# A helical minibinder against a nucleotidyltransferase domain

The target was a polymerase beta nucleotidyltransferase domain-containing protein, or possibly one domain of it. Its site ran from a helix, across charged strands and loops, to a largely hydrophobic stretch at the C-terminus.

Target sequence: MDMDDVKNRIRNILKDREEVVFAYLHGSFGKDHFRDIDVAVFVDEGRVKDFLEYEIGLSLEIEESIKYPVDVRVLNSAPLSFKYRAIKGELLLSRDDELRFRFMEEVIREYLDFKPVEERMIREILSM

The starting design, a 64-residue minibinder: MSAEKLFTKLARKIVAENFDEKDAKELDQIYDIIDMLYEDGKISEKALIALYAYHYNRIKKRRQ

A model of the two together, with the target as the first chain:
């Protein structure tokens, strides 16, 4: 699988979707062993009514094009831990850099305050 | 999209429908952490499903 070709094909699909304000490639994509290509999108909420339906539909569209499993997740209402991991990924597309930088600044600030809580939650979840 | 990713999306929808805002936010955060552990290879798919159910029921019982 040519990673640069896959990224370009994903970018081209997202370019045709005006509701996508910005998007990141994240997760373990490009490592020796990965399962899904993880794509995080920030959308214009005026154009997208149902995030679950949107995620499934766009996942299937991209997967059909590249012939490999894709998981699309909407950033707008995602949990803080996910937002932080997503914005550390590779930028695929941005239609509004000012909005994107404000989003990133807020996420980073909030996550730094949340990180000790997350670390405790991980330990508690694993001790089930 | 893999079957486990569809499972996690549907589980979050069920949580949003069956819990108040505060408890739903708590479960969403727990589920995100479980998802992260699975993606990192630290837990199996069977463990992911078991942890989803365990924490769902724990929060549900707290409301009673």
């Amino acid at each position: 699988m040519d990673m640069d070709d896959v990224k370009n094909r994903i970018r081209n699909i997202l370019k045709d979707r005006e509701e996508v304000v910005f998007a990141y490639l994240h997760g373990s994509f490009g490592k020796d062993h990965f399962r899904d290509i993880d794509v995080a999108v920030f959308v214009d909420e005026g154009r997208v009514k149902d995030f679950l339906e949107y995620e499934i539909g766009l996942s299937l569209e991209i997967e059909e094009s590249i012939k490999y499993p894709v998981d699309v997740r909407v950033l707008n209402s995602a949990p803080l831990s996910f937002k932080y991991r997503a914005i550390k990924g590779e930028l695929l597309l941005s239609r509004d850099d000012e909005l994107r930088f404000r989003f990133m600044e807020e996420v980073i600030r909030e996550y730094l305050d949340f990180k000790p809580v997350e670390e405790r939650m991980i330990r508690e979840i694993l001790s089930m | 999209m893999s079957a486990e990713k569809l499972f996690t999306k549907l589980a979050r929808k069920i949580v949003a429908e069956n819990f108040d805002e505060k408890d739903a936010k708590e479960l969403d955060q727990i589920y995100d952490i479980i998802d992260m552990l699975y993606e990192d290879g630290k837990i199996s798919e069977k463990a992911l499903i078991a942890l989803y159910a365990y924490h769902y029921n724990r929060i549900k019982k707290r409301r009673q």

At the outset, the binder's helix 1 lay against the target's Leu52 and Ile56 and offered lysines to its Asp38, Glu55 and Asp71. Helix 2 covered the target from Pro79 and Arg85 across to Ile122, and helix 3 met the target's Ile125 and Met128.

All structures and binding outcomes here were computer predictions, not measurements. In each trial, a script made one or more swaps in the incumbent, the best design up to that point.

## Across the binder's three helices

Under T8K/D28L/Y54K, the first trial, the predicted interface became neither clearly stronger nor weaker, and the starting design stayed. Binder position 8 had no steady contact either way, and Leu28 lost the light touch that Asp28 had on the target's Pro79. Lys54 rested on the target's Met128, as the tyrosine had, and added a hydrogen bond to its backbone. Among other shifts, the target's Arg85 traded its salt bridge with the binder's Asp32 for one with Asp40. Gains and losses may have cancelled.

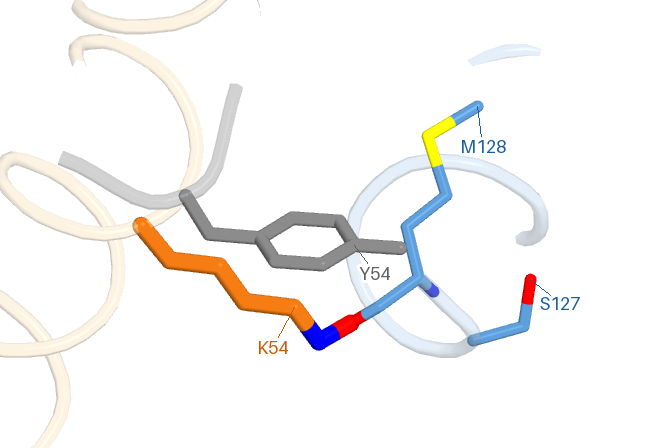
Y54K beside the target's Ser127 and Met128, with the old side chain gray, the new one orange and target residues blue. The close-ups each come from a single predicted structure, whose polar contacts are dashed; the discussion ignores those that don't recur across predictions.

M36Q was evaluated for its effect on binding, and the prediction was unfavorable. Met36, in the binder's helix 2, had lain against the target's Arg85 and Ile122, while the glutamine variant could not be placed reliably. Glutamine has a similar length but ends in a polar amide, which probably made a poorer partner for isoleucine and the carbon stem of arginine.

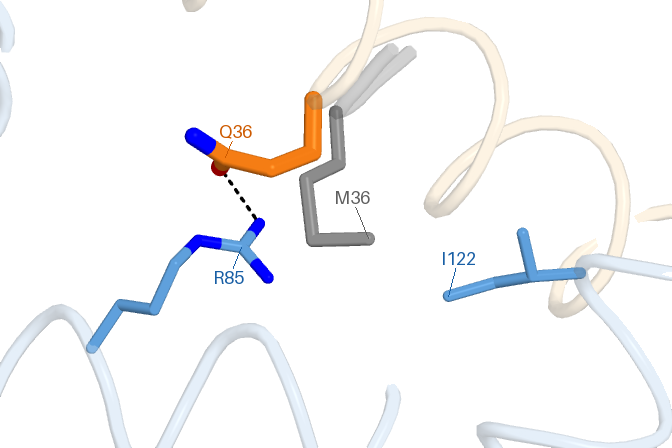
M36Q with the target's Arg85 and Ile122.

The K5I variant was compared with the incumbent, and its predicted binding was worse. Lys5, in the binder's helix 1, had formed salt bridges with the target's Asp38 and Asp71. No dependable pose emerged with isoleucine, but a short, uncharged side chain would presumably leave those acids without their partner.

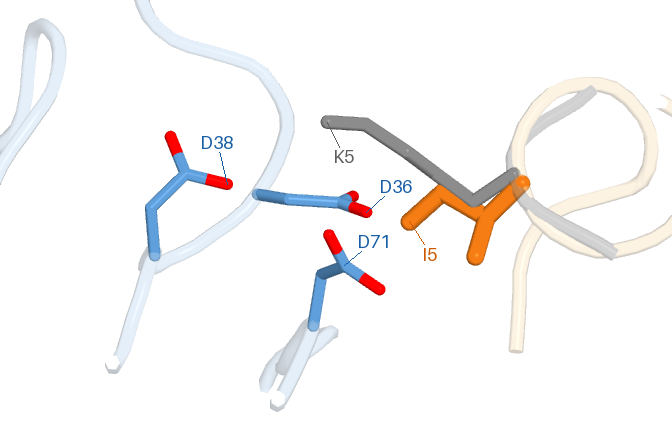
K5I laid onto the earlier pose, with the target's Asp36, Asp38 and Asp71.

After T8E, the predicted affinity was far higher, and this variant became the incumbent. Neither threonine nor glutamate at this helix 1 position made steady contact with the target. The visible gain came in helix 2, where the binder's Tyr38 acquired a backbone hydrogen bond to the target's Arg35. Glutamate suits a helix better than threonine does and might have paired with the binder's own Lys5 or Arg12, but the contacts alone did not explain so large a gain.

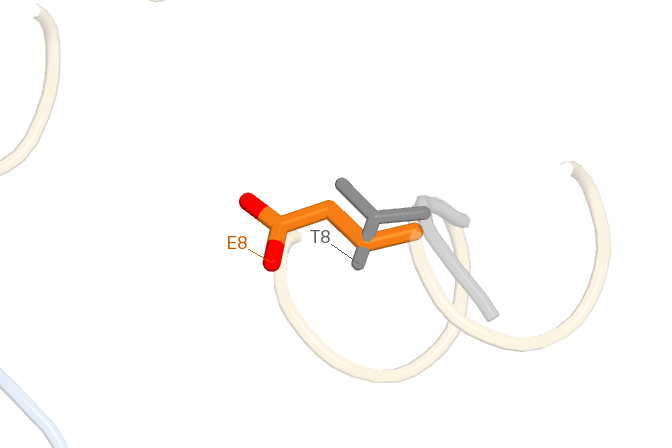
T8E, with no target residue close enough to be drawn.

Under D28L alone, the modelled interface became far weaker. Asp28, in the binder's helix 2, had only grazed the target's Pro79, yet the leucine variant had no trustworthy pose. So faint a contact did not account for the result. The same swap had been tolerated alongside T8K/Y54K, which suggested that its cost depended on the surrounding sequence.

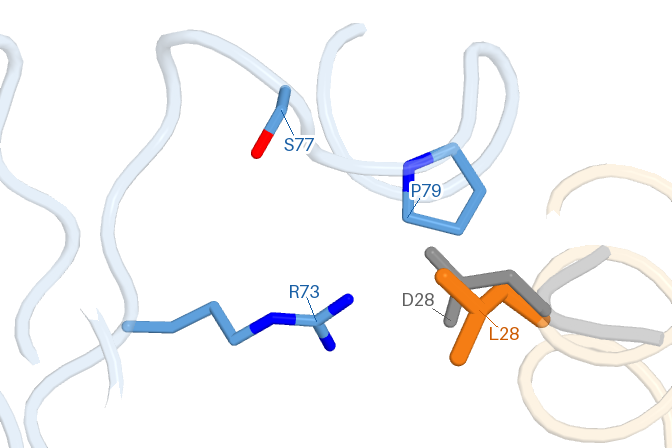
D28L laid onto the earlier pose, with the target's Arg73, Ser77 and Pro79.

M36E was assessed next, and the computed effect on binding was strongly unfavorable. The binder's Met36 had nestled against the target's Arg85 and Ile122. A glutamate might in principle have paired with that arginine, but no convincing complex appeared. As with glutamine, the likely problem was the loss of nonpolar packing.

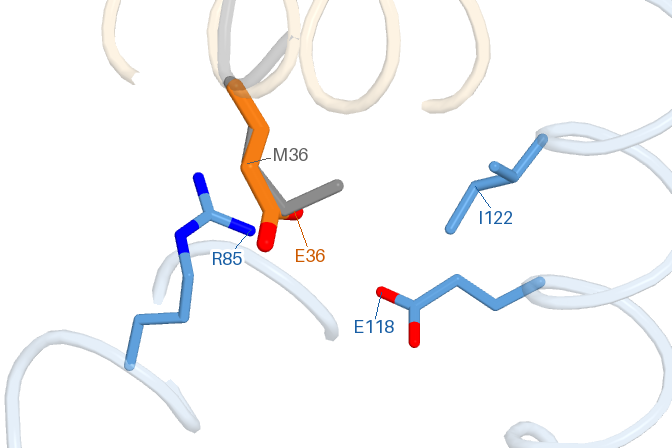
M36E laid onto the earlier pose, with the target's Arg85, Glu118 and Ile122.

## The binder's N-terminus and the outer packing contacts

The A3K variant was set against the incumbent, and its predicted binding was about equivalent. Position 3, at the start of the binder's helix 1, held no lasting contact as either alanine or lysine. The added charge apparently had little to act on, and the T8E design stayed.

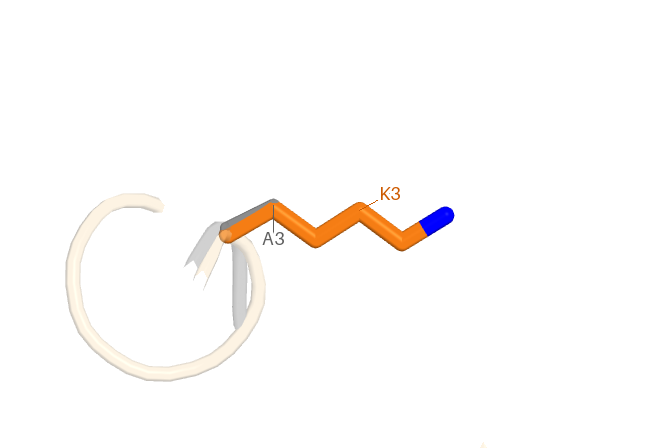
A3K, with no target residue close enough to be drawn.

After S2I, the expected affinity was far lower. Ser2, in the loop ahead of the binder's helix 1, had hydrogen-bonded to the target's Asp36 through both backbone and side chain. With isoleucine, the binder's placement was uncertain. Replacing a small hydroxyl with a bulky hydrocarbon would remove the side-chain bond and may have disturbed the backbone bond too.

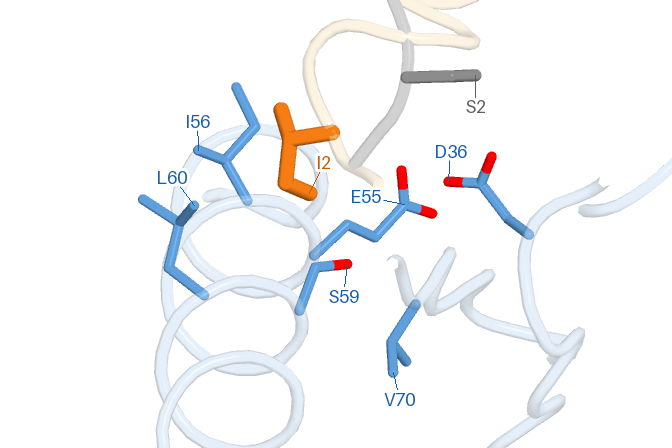
S2I laid onto the earlier pose, with target residues including Asp36, Ile56 and Ser59.

Under Y54F, the predicted interface became much weaker. Tyr54, in the binder's helix 3, had leaned on the target's Met128. Phenylalanine kept the ring and dropped only the hydroxyl, yet gave no reliable pose, a result the packing contact did not explain. Since lysine had been tolerated here among other swaps, a polar tip may have mattered more than the ring.

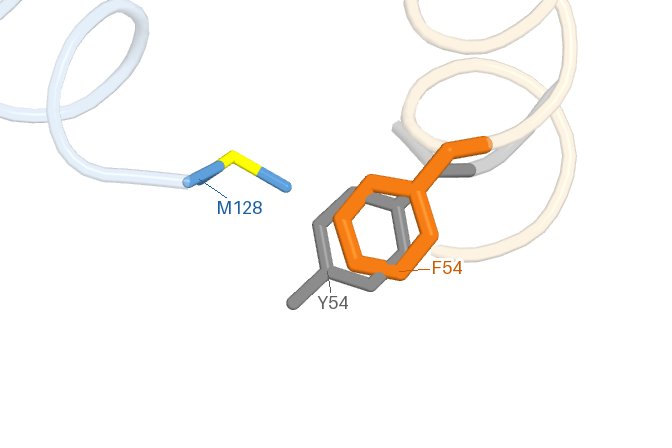
Y54F laid onto the earlier pose, with the target's Met128.

K13L was evaluated for its effect on binding, and the prediction was strongly unfavorable. Lys13, in the binder's helix 1, had rested against the target's Leu52. Leucine is ordinarily a good partner for another leucine, but this variant never settled into a credible pose. Perhaps lysine's reach, or its ability to pack with its stem while keeping a charge in water, was what counted.

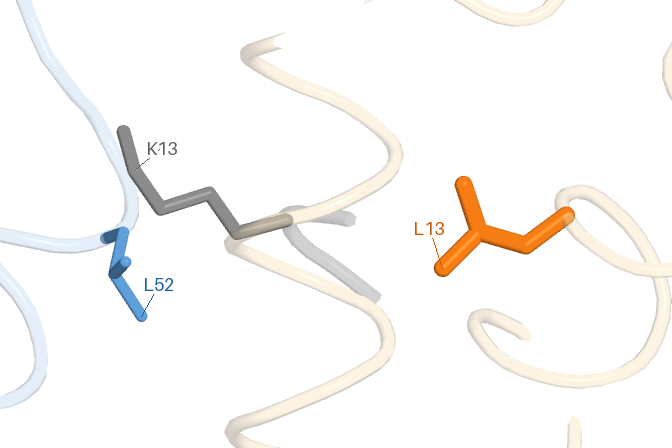
K13L laid onto the earlier pose, with the target's Leu52.

The L51I variant was weighed against the incumbent, and its modelled binding was far worse. Leu51, in the binder's helix 3, had fitted against the target's Ile125 and Met128, whereas the isoleucine variant could not be positioned with confidence. The two side chains are equal in size, but isoleucine branches nearer the backbone, so shape was the probable issue.

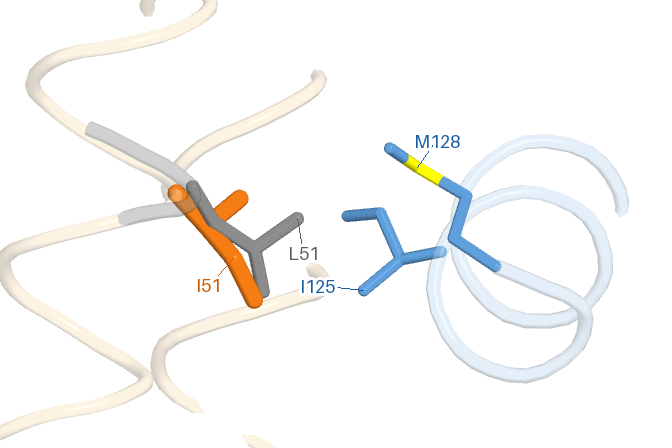
L51I laid onto the earlier pose, with the target's Ile125 and Met128.

## Along the binder's helix 2 and into helix 3

After Y38F, the computed affinity was far lower. Tyr38, in the binder's helix 2, had lain along the target's Arg35 and hydrogen-bonded to it through backbone and side chain. The phenylalanine variant yielded no dependable complex. Because only the hydroxyl was removed, its bond to that arginine was the likeliest loss.

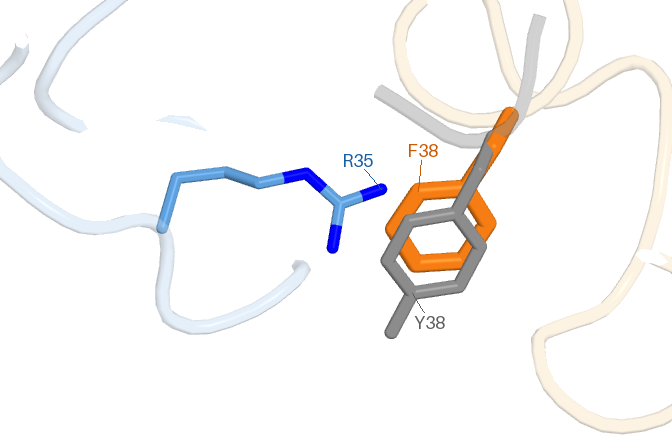
Y38F laid onto the earlier pose, with the target's Arg35.

Under E39D, the predicted interface became far weaker. The binder's Glu39, in helix 2, had sat near a like charge, the target's Asp38. The shorter aspartate no longer did, and it made a backbone hydrogen bond to the target's Arg35. However, the binder's Lys5 lost its salt bridges to the target's Asp38 and Asp71, which may have outweighed the local relief in this background.

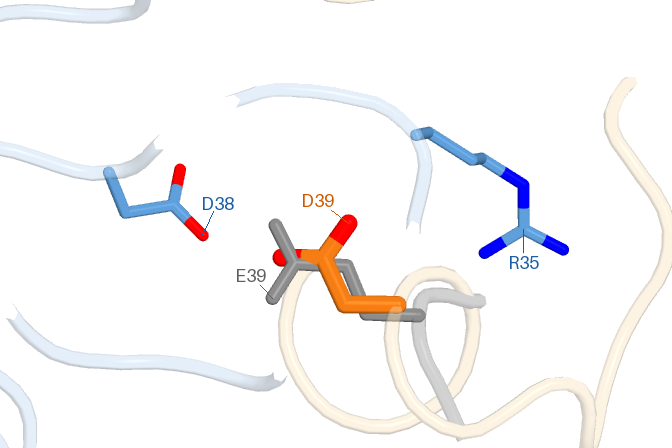
E39D with the target's Arg35 and Asp38.

M36K was assessed, and the predicted effect on binding was strongly unfavorable. Where the binder's methionine had packed against the target's Arg85 and Ile122, lysine would bring a positive charge beside the arginine, and no reliable pose resulted. An amide, an acid and a base had now all lost ground here, pointing to a need for a nonpolar side chain.

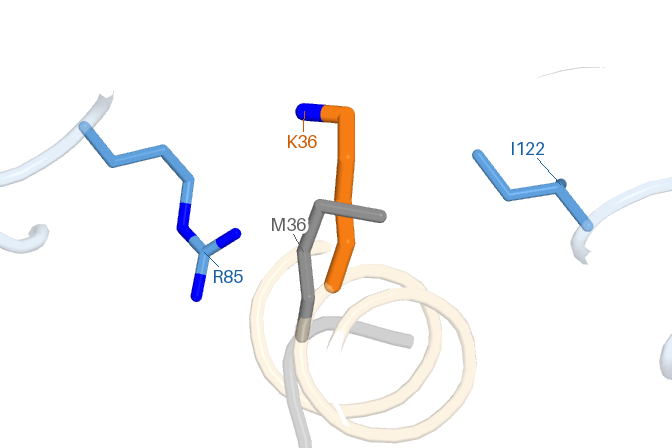
M36K laid onto the earlier pose, with the target's Arg85 and Ile122.

The D28L/D32A/Y54V variant was compared with the incumbent, and its predicted binding was far worse. The binder's Asp32, in helix 2, had touched the target's Pro79 and Phe82, hydrogen-bonded to the Phe82 backbone and formed a salt bridge with Arg85. Alanine could not supply those polar bonds, and Val54 offered less surface to the target's Met128. With no clear pose, and D28L already costly alone, the blame could not be divided.

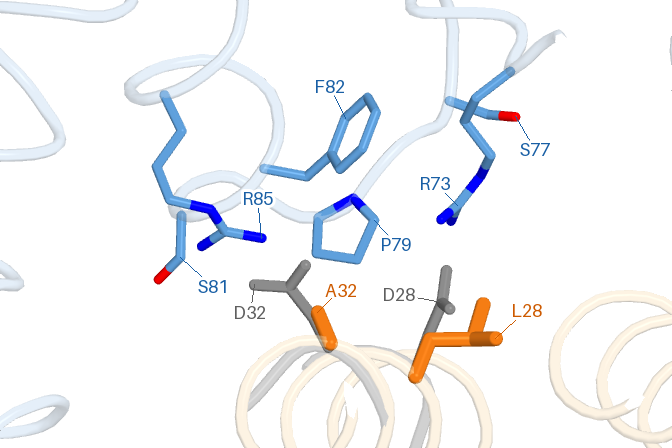
D32A and D28L laid onto the earlier pose, with target residues including Pro79, Phe82 and Arg85.

After D28L/D32A/L51N, the expected affinity was again far lower, and the binder's position was unresolved. The same helix 2 swaps came this time with a polar asparagine in place of Leu51, a doubtful match for the target's Ile125 and Met128. Since D28L was again present, this trial said little about Ala32 itself.

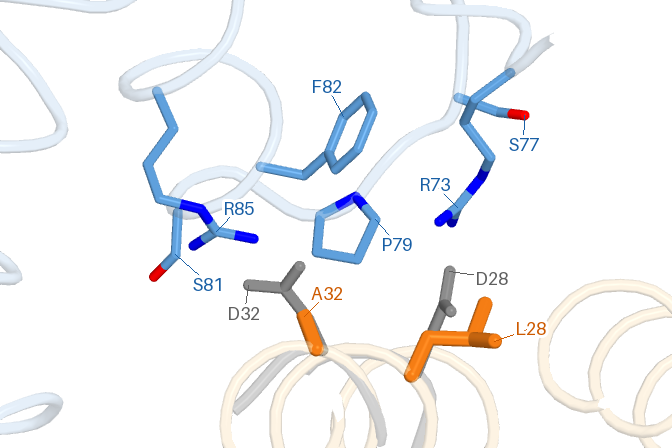
D32A and D28L from the L51N-containing variant, laid onto the earlier pose near the target's Pro79, Phe82 and Arg85.

Under K22E/Y54F/H55N, the modelled interface became much weaker. Binder position 22, in helix 2, made no steady contact with either charge, and Phe54 still lay on the target's Met128. Asn55 lost the histidine's faint touch on the target's Ile125 and Met128. Farther away, the binder's Arg12 stopped packing against the target's Arg73, and its Tyr38 lost the backbone bond to the target's Arg35. Y54F had been costly alone and may have sufficed here.

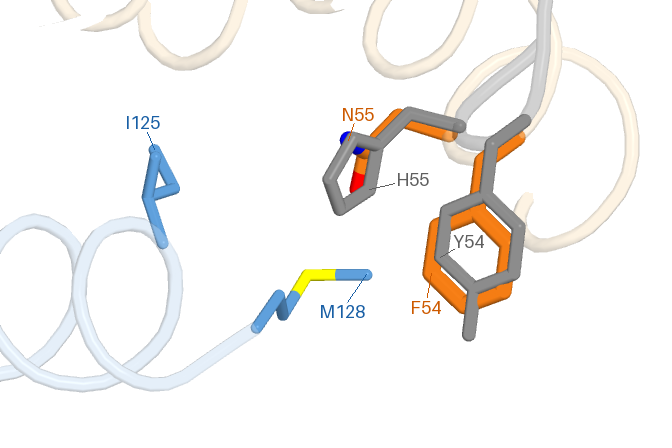
Y54F and H55N with the target's Ile125 and Met128.

D32A/E39D/H55Y was evaluated for its effect on binding, and the prediction was strongly favorable, making it the new incumbent. In helix 3, where histidine had scarcely reached the target, Tyr55 packed against the target's Ile125 and hydrogen-bonded to its Glu124. Ala32 kept contact with the target's Pro79 but gave up Phe82 and Arg85, while Asp39 stayed near the target's Asp38.

Elsewhere, the binder's Arg12 gained a salt bridge to the target's Glu55, and its Gln29 settled onto the target's Pro79. Against that, the binder's Ile33 left the target's Ile122 and Ile125, and its Glu8 approached the like charge of the target's Asp71. Tyrosine's ring and hydroxyl offered a plausible source of the gain, but no swap could be credited alone. E39D had been harmful by itself, so the combination evidently mattered.

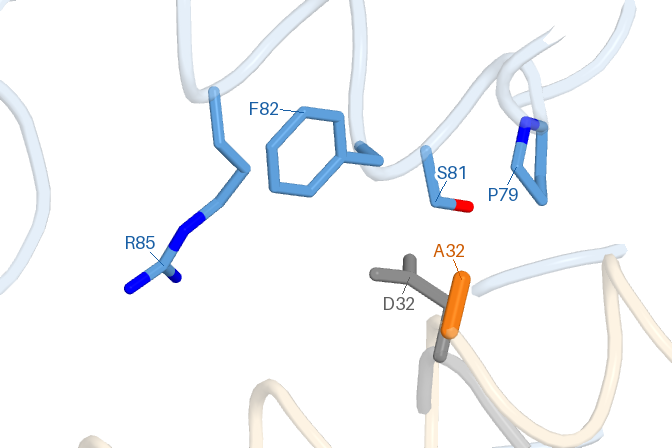
D32A with the target's Pro79, Ser81, Phe82 and Arg85.

The Y31F/A32D/S44T variant was set against this new incumbent, and its predicted binding was far worse. Binder positions 31, in helix 2, and 44, in a loop, had no steady target contact before or after. The restored Asp32 regained its contacts with the target's Phe82 and Arg85, and some packing returned elsewhere. Yet the binder's Lys5 and Arg12 lost their salt bridges to the target's Asp38 and Glu55, respectively. Better contacts in helix 2 may have come at the expense of helix 1, although the other two swaps could also have contributed.

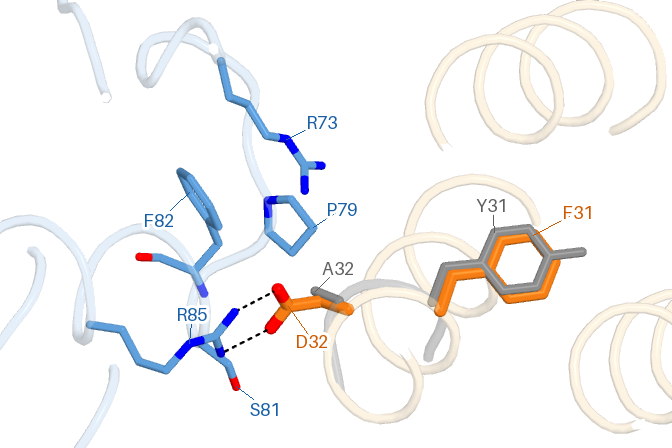
A32D and Y31F with target residues including Arg73, Pro79, Phe82 and Arg85.

## The whole interface

The best design carried T8E/D32A/E39D/H55Y. It was predicted to bind far better than the start, and its interface was modelled with confidence.

Final sequence: MSAEKLFEKLARKIVAENFDEKDAKELDQIYAIIDMLYDDGKISEKALIALYAYYYNRIKKRRQ

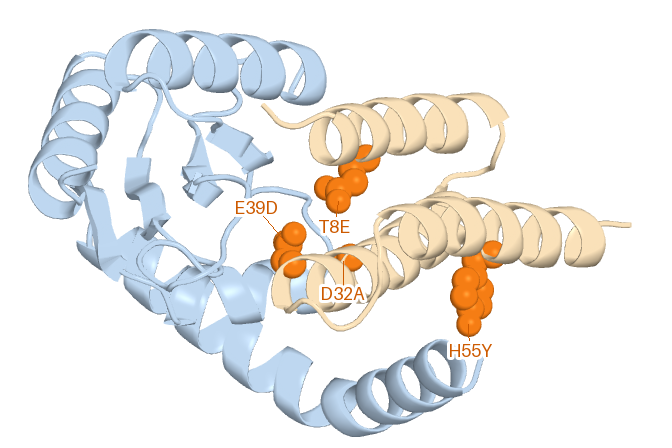
The final complex, with the target pale blue, the binder pale orange and side chains that differ from the start as orange spheres.

On the target's acidic side, the predictions favored long, positive side chains in the binder's helix 1: Lys5 toward the target's Asp38, Lys9 toward Glu55 and Asp71, and Arg12 toward Glu55, though only Lys5 was tested directly. They also favored the binder's Lys13 over leucine, and hydroxyls at its Ser2 and Tyr38, facing the target's Asp36 and Arg35.

Toward the target's C-terminus, they favored a nonpolar Met36 on the target's Arg85 and Ile122, Leu51 on its Ile125 and Met128, and Tyr54 on its Met128. The binder's Tyr55, Ala32 and Asp39 were favored as a set, and its Glu8 and Asp28 were preferred despite having little direct contact.

The things to avoid, by these predictions, were polar or charged side chains at binder position 36, hydrophobic replacements at 2, 5, 13 and, in most settings tried, 28, and seemingly mild swaps that removed the hydroxyl at 38 or 54 or moved the branch at 51.